# Antibody variants against an ACT domain-containing protein

The target is an ACT domain-containing protein from Alphaproteobacteria: MTWPANDSGATRNWLFLVEMEDGADALLRALGPFPAQGARVARMAMEVSGDIARLEVEANGLDEERAAYLRTRLQQLASVRSVAAGWR

The starting antibody Fv, numbered sequentially along each chain (H: heavy, L: light, target residues unprefixed), is: VH: QVQLVQSGAEVKKPGASVKVSCKASGYTFTDHDLNWMRQAPGQGLEWMGWIVPNSGLKTYADKFQGRVTFTLDTSISTAYMELSRLRSDDTAVYYCARTGAEPRIFLLAFDIWGQGTLVTVSS VL: DVVMTQSPLSLPVTLGQPASISCRSSQSVLEFLGNSFLHWYLQKPGQSPQLLIYLASNRASGVPDRFSGSGSGTDFTLKISRVEAEDVGVYYCMQYDSGRSTFGQGTKLEIK

The predicted pose of the binder on its target:
């Protein structure tokens, strides 16, 4: 998949895929950064397989700059293994 | 230039341990996860596990659970893999590789590999 | 456990002819935004593996356009439109899911 070259500044409906260790407060920690960046969560889903939780969050109100910053903040969380982000 | 440089070849006896180093240069060490693989002579690649430098999280492939340990020294941008209770079928070339990243999506592909470290386990 | 099965395991090819390598997963490969977490590596003789194709169909930097990848779900294919002498080596597919990566057995491409 190739990303459009001219997509800076536009607000989009962003999708985040967060893989993290399944723990008592991991979900709450993962959701906290979203409102801090002005993101409005439209949908979320979580699946747990073994000791890994996969959290999908669909959020709006983000441009590319804020979404990239949010991805970085999620990656800094202690229980997080990986974060992918993109828009459709 | 981005590179991973591994320690030199080792010869070990059965029952011993080996510790292979992987030194990163040319990029921010904590921005990329490190994976360990091995390849027995004439055989395919086998994933051993990975370590996430930012969080300290580790995942070991089931086959190696209990025998392998991953550690880091971030002050010298170096990762370590230690394999214990060696046996002859642990003879292999061991590789480290970093997980690549894209601005919008995390690739989870290994874009830079070390040169490999031959570990020979013989009586 | 995810098992990745490659076919063929040995692929002798005449120079200039096309080549095709299949990679089949025991379960559907993780997908995000239409991208399958399925990658291809080439290990040339005496060298470390190198990334060839990422996310099923994207060529890594410096990879010639005669290489292409395709597929989704459980079935993936690497194609070389015209094999060159420098393409000799072992090709591996790899999937990622839930903190674990799994390689296929490898396909050895040789010039006959």
């Amino acid at each position: 998949m190739t990303w459009p070259a001219n997509d800076s500044g536009a607000t989009r409906n962003w999708l985040f895929l967060v893989e993290m260790e399944d723990g008592a407060d991991a979900l709450l920690r993962a959701l906290g950064p979203f409102p801090a960046q002005g993101a409005r969560v439209a949908r979320m889903a979580m699946e747990v397989s073994g000791d890994i939780a996969r959290l999908e969050v669909e959020a709006n109100g983000l441009d590319e700059e804020r979404a990239a910053y949010l991805r970085t903040r999620l990656q800094q969380l202690a229980s997080v293994r990986s974060v992918a982000a993109g828009w459709r | 230039q981005v590179q991973l440089v591994q320690s030199g070849a080792e010869v070990k006896k059965p029952g011993a341990s080996v510790k292979v180093s992987c030194k990163a240069s040319g990029y921010t060490f904590t921005d990329h996860d490190l994976n360990w693989m091995r390849q027995a002579p004439g055989q395919g690649l086998e994933w051993m596990g990975w370590i996430v430098p930012n969080s300290g999280l580790k995942t070991y492939a089931d086959k190696f659970q209990g025998r392998v340990t991953f550690t880091l020294d971030t002050s010298i941008s170096t990762a370590y893999m230690e394999l214990s209770r060696l046996r002859s079928d642990d003879t292999a070339v061991y590789y480290c590789a970093r997980t690549g990243a894209e601005p919008r999506i995390f690739l989870l592909a290994f874009d830079i590999w070390g040169q490999g470290t031959l570990v020979t386990v013989s009586s | 456990d995810v098992v990745m099965t490659q076919s063929p395991l040995s692929l002798p090819v005449t120079l200039g002819q096309p080549a095709s390598i299949s990679c089949r997963s025991s379960q559907s490969v993780l997908e995000f935004l239409g991208n399958s977490f399925l990658h291809w590596y080439l290990q040339k003789p005496g060298q470390s593996p190198q990334l060839l194709i990422y996310l099923a169909s994207n060529r890594a930097s410096g990879v010639p356009d005669r290489f292409s990848g395709s597929g989704s779900g459980t079935d993936f294919t690497l194609k070389i439109s015209r094999v060159e002498a420098e393409d000799v080596g072992v090709y591996y597919c790899m999937q990622y899911d839930s903190g674990r990566s799994t390689f296929g057995q490898g396909t050895k491409l040789e010039i006959k």

Every structure and effect on binding described here is a computed prediction, presumably a reasonable guess but never a measurement.

## H:V52->K

What does a lysine in place of this CDR-H2 valine do? The design ranks higher than the start and becomes the parent, on which further mutations are made. Valine has no consistent target contact, whereas lysine hydrogen-bonds to the backbone of Q75 and V80 and rests against V80. Its length and terminal amine probably suit exposed carbonyl oxygens there. H:W50 also gains contact with R81.

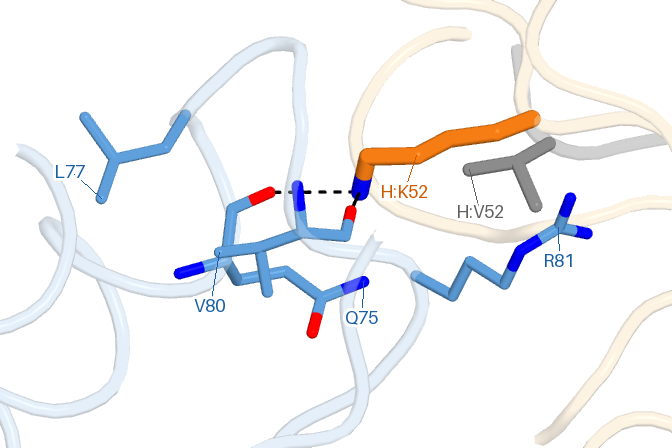
H:V52->K near target Q75, V80 and R81, with the old side chain gray, the new one orange and target residues blue. Throughout, dashed lines are the polar contacts of just the one model drawn; only those that persist from model to model count as bonds in the text.

## H:K52->D

Can aspartate serve at the same position? It is strongly disfavored by the calculation, so lysine stays. No reliable pose emerges, leaving no new contacts to compare. A plausible reason is that a short, negative side chain cannot donate lysine's hydrogen bonds and may repel the backbone oxygens.

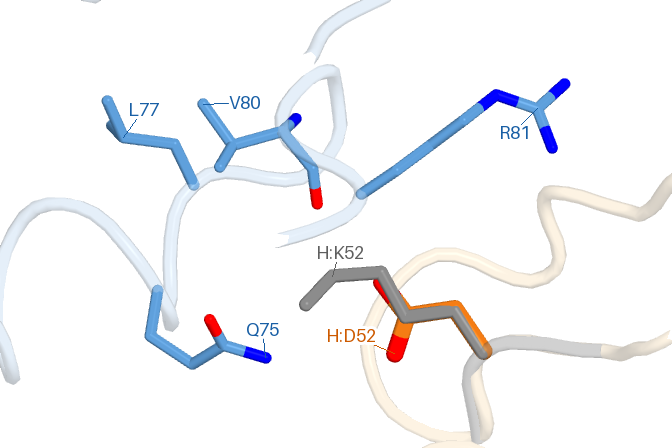
H:K52->D laid onto the parent's pose, beside target Q75, V80 and R81.

## H:K52->Y + L:N35->I

How does tyrosine fare here, together with isoleucine in CDR-L1? The pair ranks far lower and is dropped. In the parent, H:K52 bonds to the target backbone and L:N35 touches M1; the variant cannot be placed with confidence. Losing the lysine's amine may matter, but the two mutations cannot be judged separately.

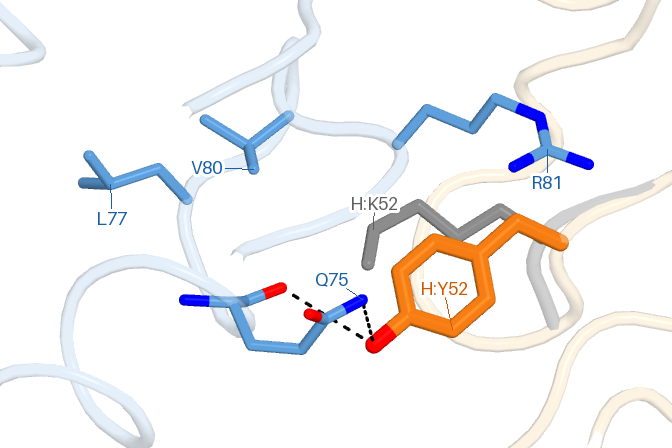
H:K52->Y with target Q75, L77, V80 and R81.

## H:R104->E

What follows from reversing a charge in CDR-H3? The rank is about the same, and the parent is kept. Arginine lies against W3 and forms a salt bridge with E64, while glutamate only grazes W3 and A85. Elsewhere, H:D33 gains a hydrogen bond to Q75 and H:F106 leaves A84. The salt bridge apparently contributes little, or its loss is offset.

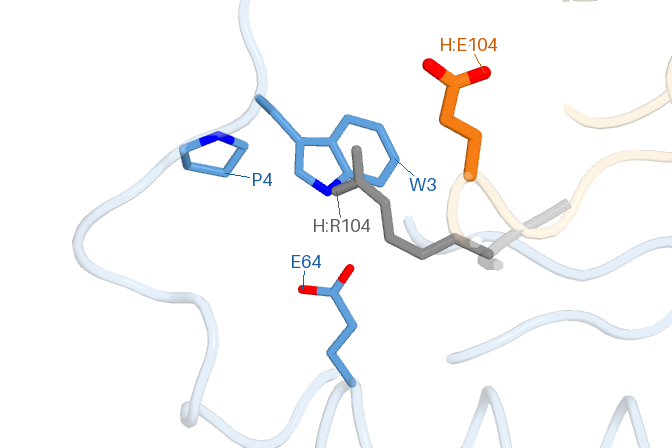
H:R104->E beside target W3, P4 and E64.

## H:F106->D

What if a CDR-H3 aromatic ring gives way to a small acid? This is predicted to stabilize the complex and is carried forward. Phenylalanine lies along strand residues S82, V83 and A84. Aspartate still touches S82, but adds a salt bridge with R71 and hydrogen bonds to Q75 and the V83 backbone.

The loop's main chain also engages: H:D106 pairs with V83, H:R104 pairs with A85, and both H:P103 and H:R104 bond to R71. The acid seems to satisfy a polar site while letting the loop settle along the strand.

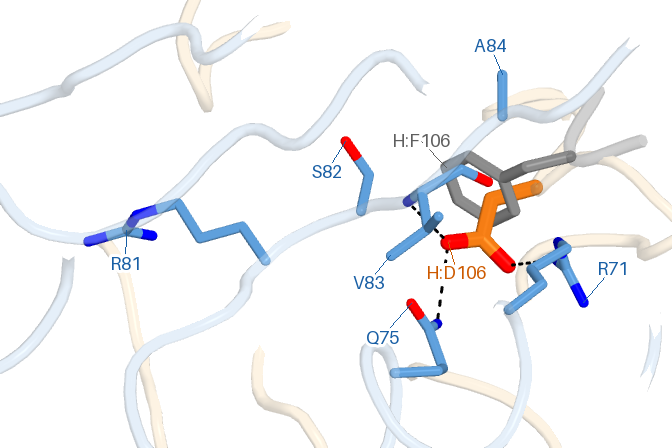
H:F106->D among target R71, Q75, S82, V83 and A84.

## H:R104->L

With that aspartate in place, how does leucine compare with arginine at H:104? The calculation favors it, making this the new parent. The E64 salt bridge, the W3 contact and this residue's backbone bond to R71 go. Leucine keeps the contacts with W14 and A85, including the backbone pairing, and adds helix residues A67 and A68. A tryptophan and three alanines form a nonpolar patch, which likely suits leucine better than a charged group.

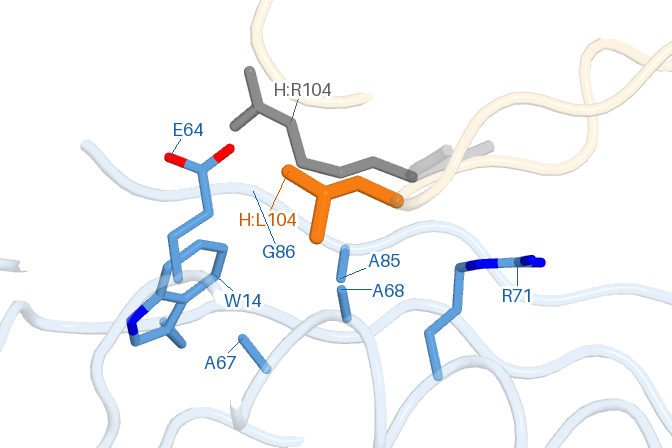
H:R104->L among target W14, E64, A67, A68 and A85.

## H:L104->W + L:L33->S

What about more bulk on that patch and less in CDR-L1? This design is expected to be a weaker binder, so both leucines remain. Tryptophan retains the contacts of H:L104 and adds W3, E64 and a backbone bond to R71. Meanwhile, L:L33 sits against L15, G86 and R88, but serine merely brushes L15, G86 and W87. Lost light-chain packing may outweigh the gains, or tryptophan may fit poorly; the pair does not tell us which.

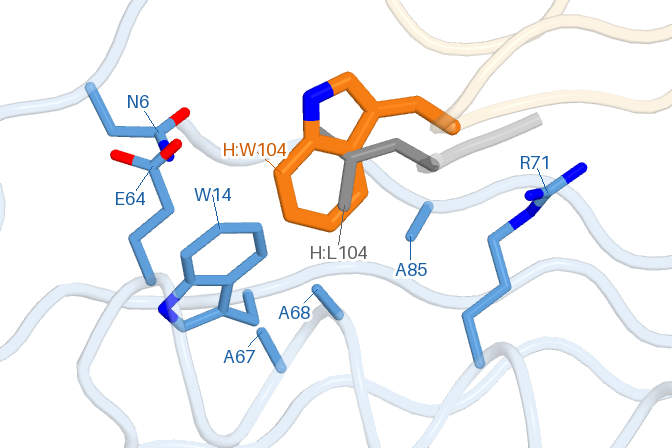
H:L104->W with target W14, E64, A67, A68, R71 and A85.

## H:T99->E

Does glutamate at the base of CDR-H3 change anything? The design ranks higher and takes over as parent. Threonine makes no lasting contact, but glutamate forms a salt bridge with R81. H:D33 now bridges to R81 too, as H:L57 and H:T59 lose touch with it. Giving this arginine acidic partners probably explains the gain.

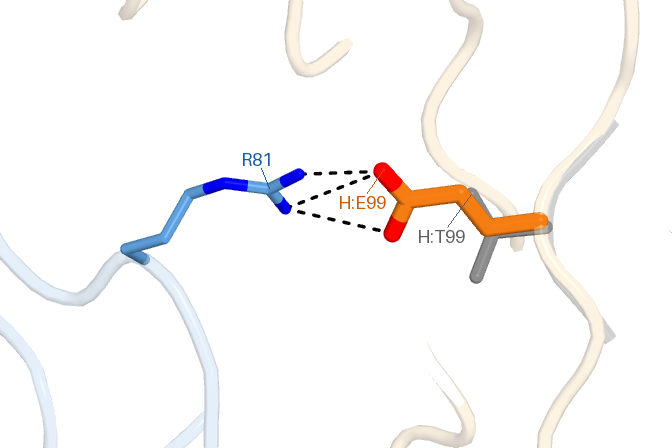
H:T99->E beside target R81.

## H:N54->Q

What does a longer amide do in CDR-H2? The predicted stability hardly moves, and asparagine is retained. Asparagine skims Q75 and Q76, while glutamine leans on Q76 and hydrogen-bonds to its backbone. Contacts with M1 and T2 disappear elsewhere, perhaps cancelling the local gain.

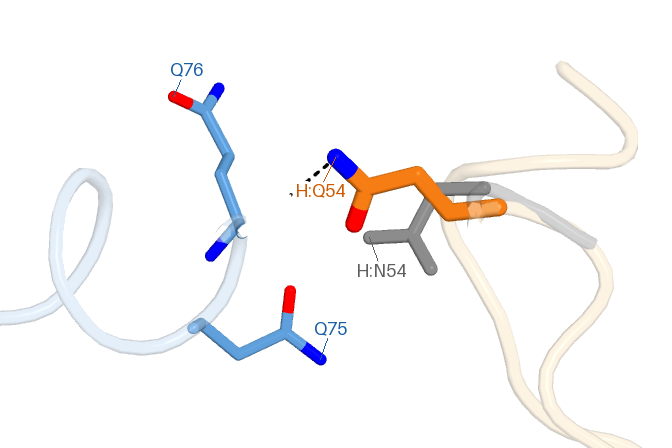
H:N54->Q near target Q75 and Q76.

## L:D97->N

How does neutralizing this CDR-L3 acid affect the ranking? It comes out about level with the parent and is not adopted. Aspartate has a salt bridge with R54 but sits close to the negative E19. Asparagine avoids that repulsion and holds R54 by a hydrogen bond instead. An attraction and a repulsion seem to be given up together.

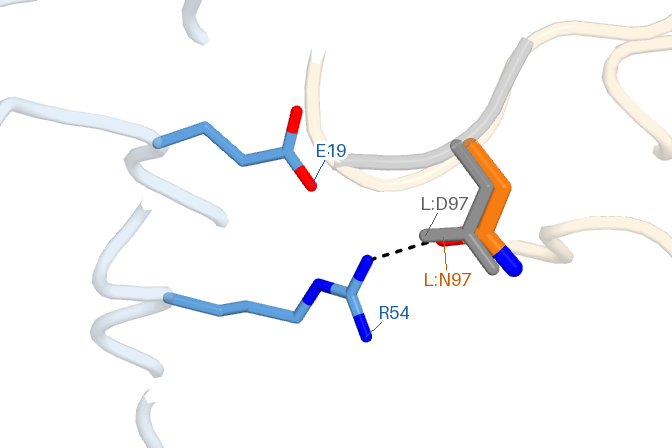
L:D97->N with target E19 and R54.

## H:L57->V + H:A101->F

What comes of a smaller side chain in CDR-H2 and a larger one in CDR-H3? The result is expected to be a stronger binder, and both mutations are kept. Leucine touches E21 and S79, whereas valine meets A78. H:A101 has no steady partner, but phenylalanine rests on R71, a pairing common between rings and arginine.

H:D33, H:K52 and H:N54 also gain hydrogen bonds around Q75 and Q76, although H:K52 gives up packing on V80 and a bond to the R81 backbone. A closer fit to the helix may be responsible, but neither mutation can be credited alone.

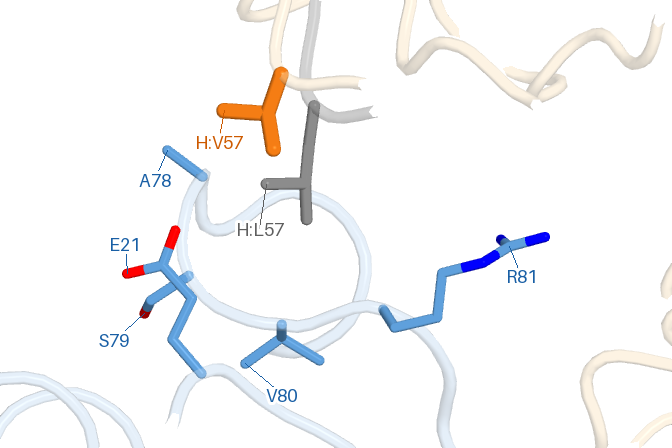
H:L57->V near target E21, A78 and S79.

## H:L108->Y

Can tyrosine replace this CDR-H3 leucine? It is predicted to destabilize the complex greatly, so the parent stands. Both side chains contact S82, but with tyrosine the hydrogen bonds from H:D33 to Q75 and from H:N54 to Q76 vanish. The larger ring may displace neighboring loops, though the local contacts do not explain so large a drop.

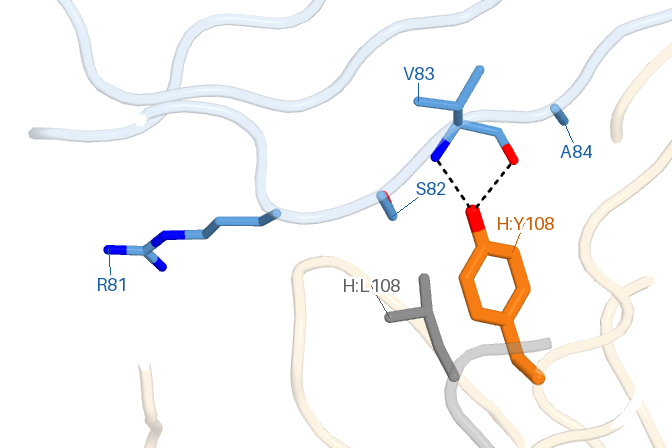
H:L108->Y along target R81, S82, V83 and A84.

## H:S55->D + L:F32->L

How does an acid in CDR-H2 combine with leucine in CDR-L1? The combination is disfavored by the calculation and set aside. Aspartate keeps serine's contact with A78 and adds a hydrogen bond to its backbone. L:F32 covers L15, F16, L17, A84 and A85, while leucine reaches only L17 and A84. Neighboring L:L33 shifts toward that surface and leaves G86, and H:N54 loses a bond to Q76. Poorer coverage of the hydrophobic sheet is a likely cause, though the aspartate may contribute.

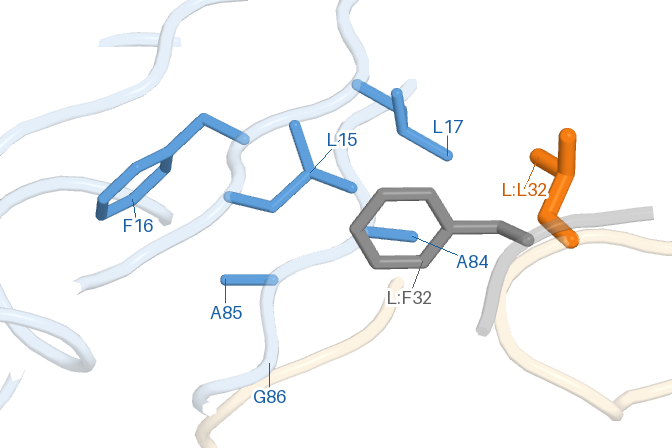
L:F32->L over target L15, F16, L17, A84 and A85.

## L:L30->Q

What happens when this CDR-L1 leucine turns polar? The calculation shows no clear preference, and leucine stays. It makes only glancing contact with E19 and R54. Glutamine hydrogen-bonds to E19, and L:D97 no longer sits near that acid. The new bond may do little more than replace one to water.

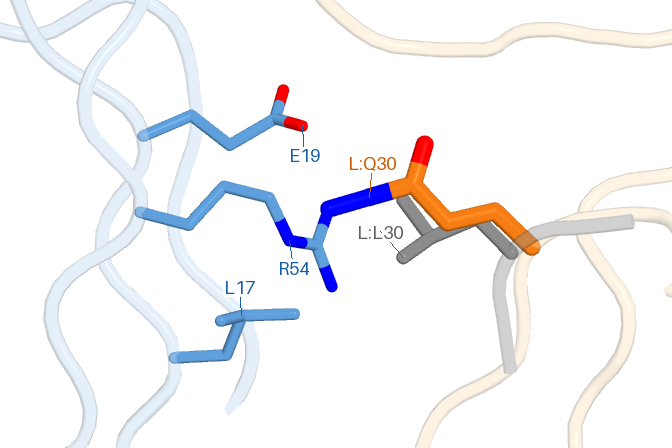
L:L30->Q beside target L17, E19 and R54.

## H:D33->I

Does it matter if this CDR-H1 acid becomes hydrophobic? The design ranks about equal to the parent, which is retained. Aspartate's hydrogen bond to Q75 and salt bridge with R81 give way to isoleucine packing against R81. H:K52 gains a bond to the L77 backbone, while H:N54 loses one to Q76 and H:V57 leaves A78. With H:E99 present, R81 may not need a second acid.

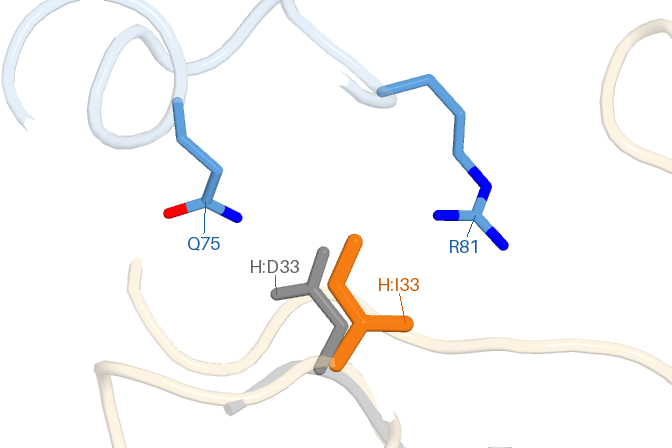
H:D33->I with target Q75 and R81.

## H:V52->K + H:L57->V + H:T99->E + H:A101->F + H:R104->L + H:F106->D

These mutations make up the best design overall, which ranks far higher than the start and has a confidently predicted interface: VH: QVQLVQSGAEVKKPGASVKVSCKASGYTFTDHDLNWMRQAPGQGLEWMGWIKPNSGVKTYADKFQGRVTFTLDTSISTAYMELSRLRSDDTAVYYCAREGFEPLIDLLAFDIWGQGTLVTVSS VL: DVVMTQSPLSLPVTLGQPASISCRSSQSVLEFLGNSFLHWYLQKPGQSPQLLIYLASNRASGVPDRFSGSGSGTDFTLKISRVEAEDVGVYYCMQYDSGRSTFGQGTKLEIK

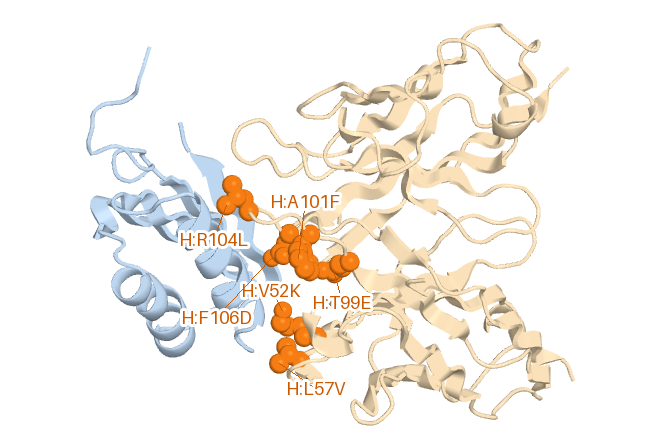
The whole final complex, with the target pale blue, the binder pale orange and side chains that differ from the start as orange spheres.

## What this target wants from a binder

The predictions favor a CDR-H3 whose backbone pairs with the target strand at V83 and A85. Along it, they prefer leucine at H:104 for the patch of W14, A67 and A68, a small acid at H:106 for R71 and Q75, and an acid at H:99 for R81. In CDR-H2, they favor a long hydrogen-bond donor, lysine, at H:52 for the backbone of Q75 and V80. H:V57 and H:F101 are favored as a pair. Hydrophobic L:F32 and L:L33 cover the sheet around L15 and appear worth keeping, although each is replaced only alongside another mutation.

The calculation argues against an acid at H:52 and tyrosine at H:108, and less certainly against large aromatics at H:52 or H:104. It is indifferent to the mutations tried at H:33, H:54, L:30 and L:97, so an extra hydrogen bond alone is no reason to expect stronger binding.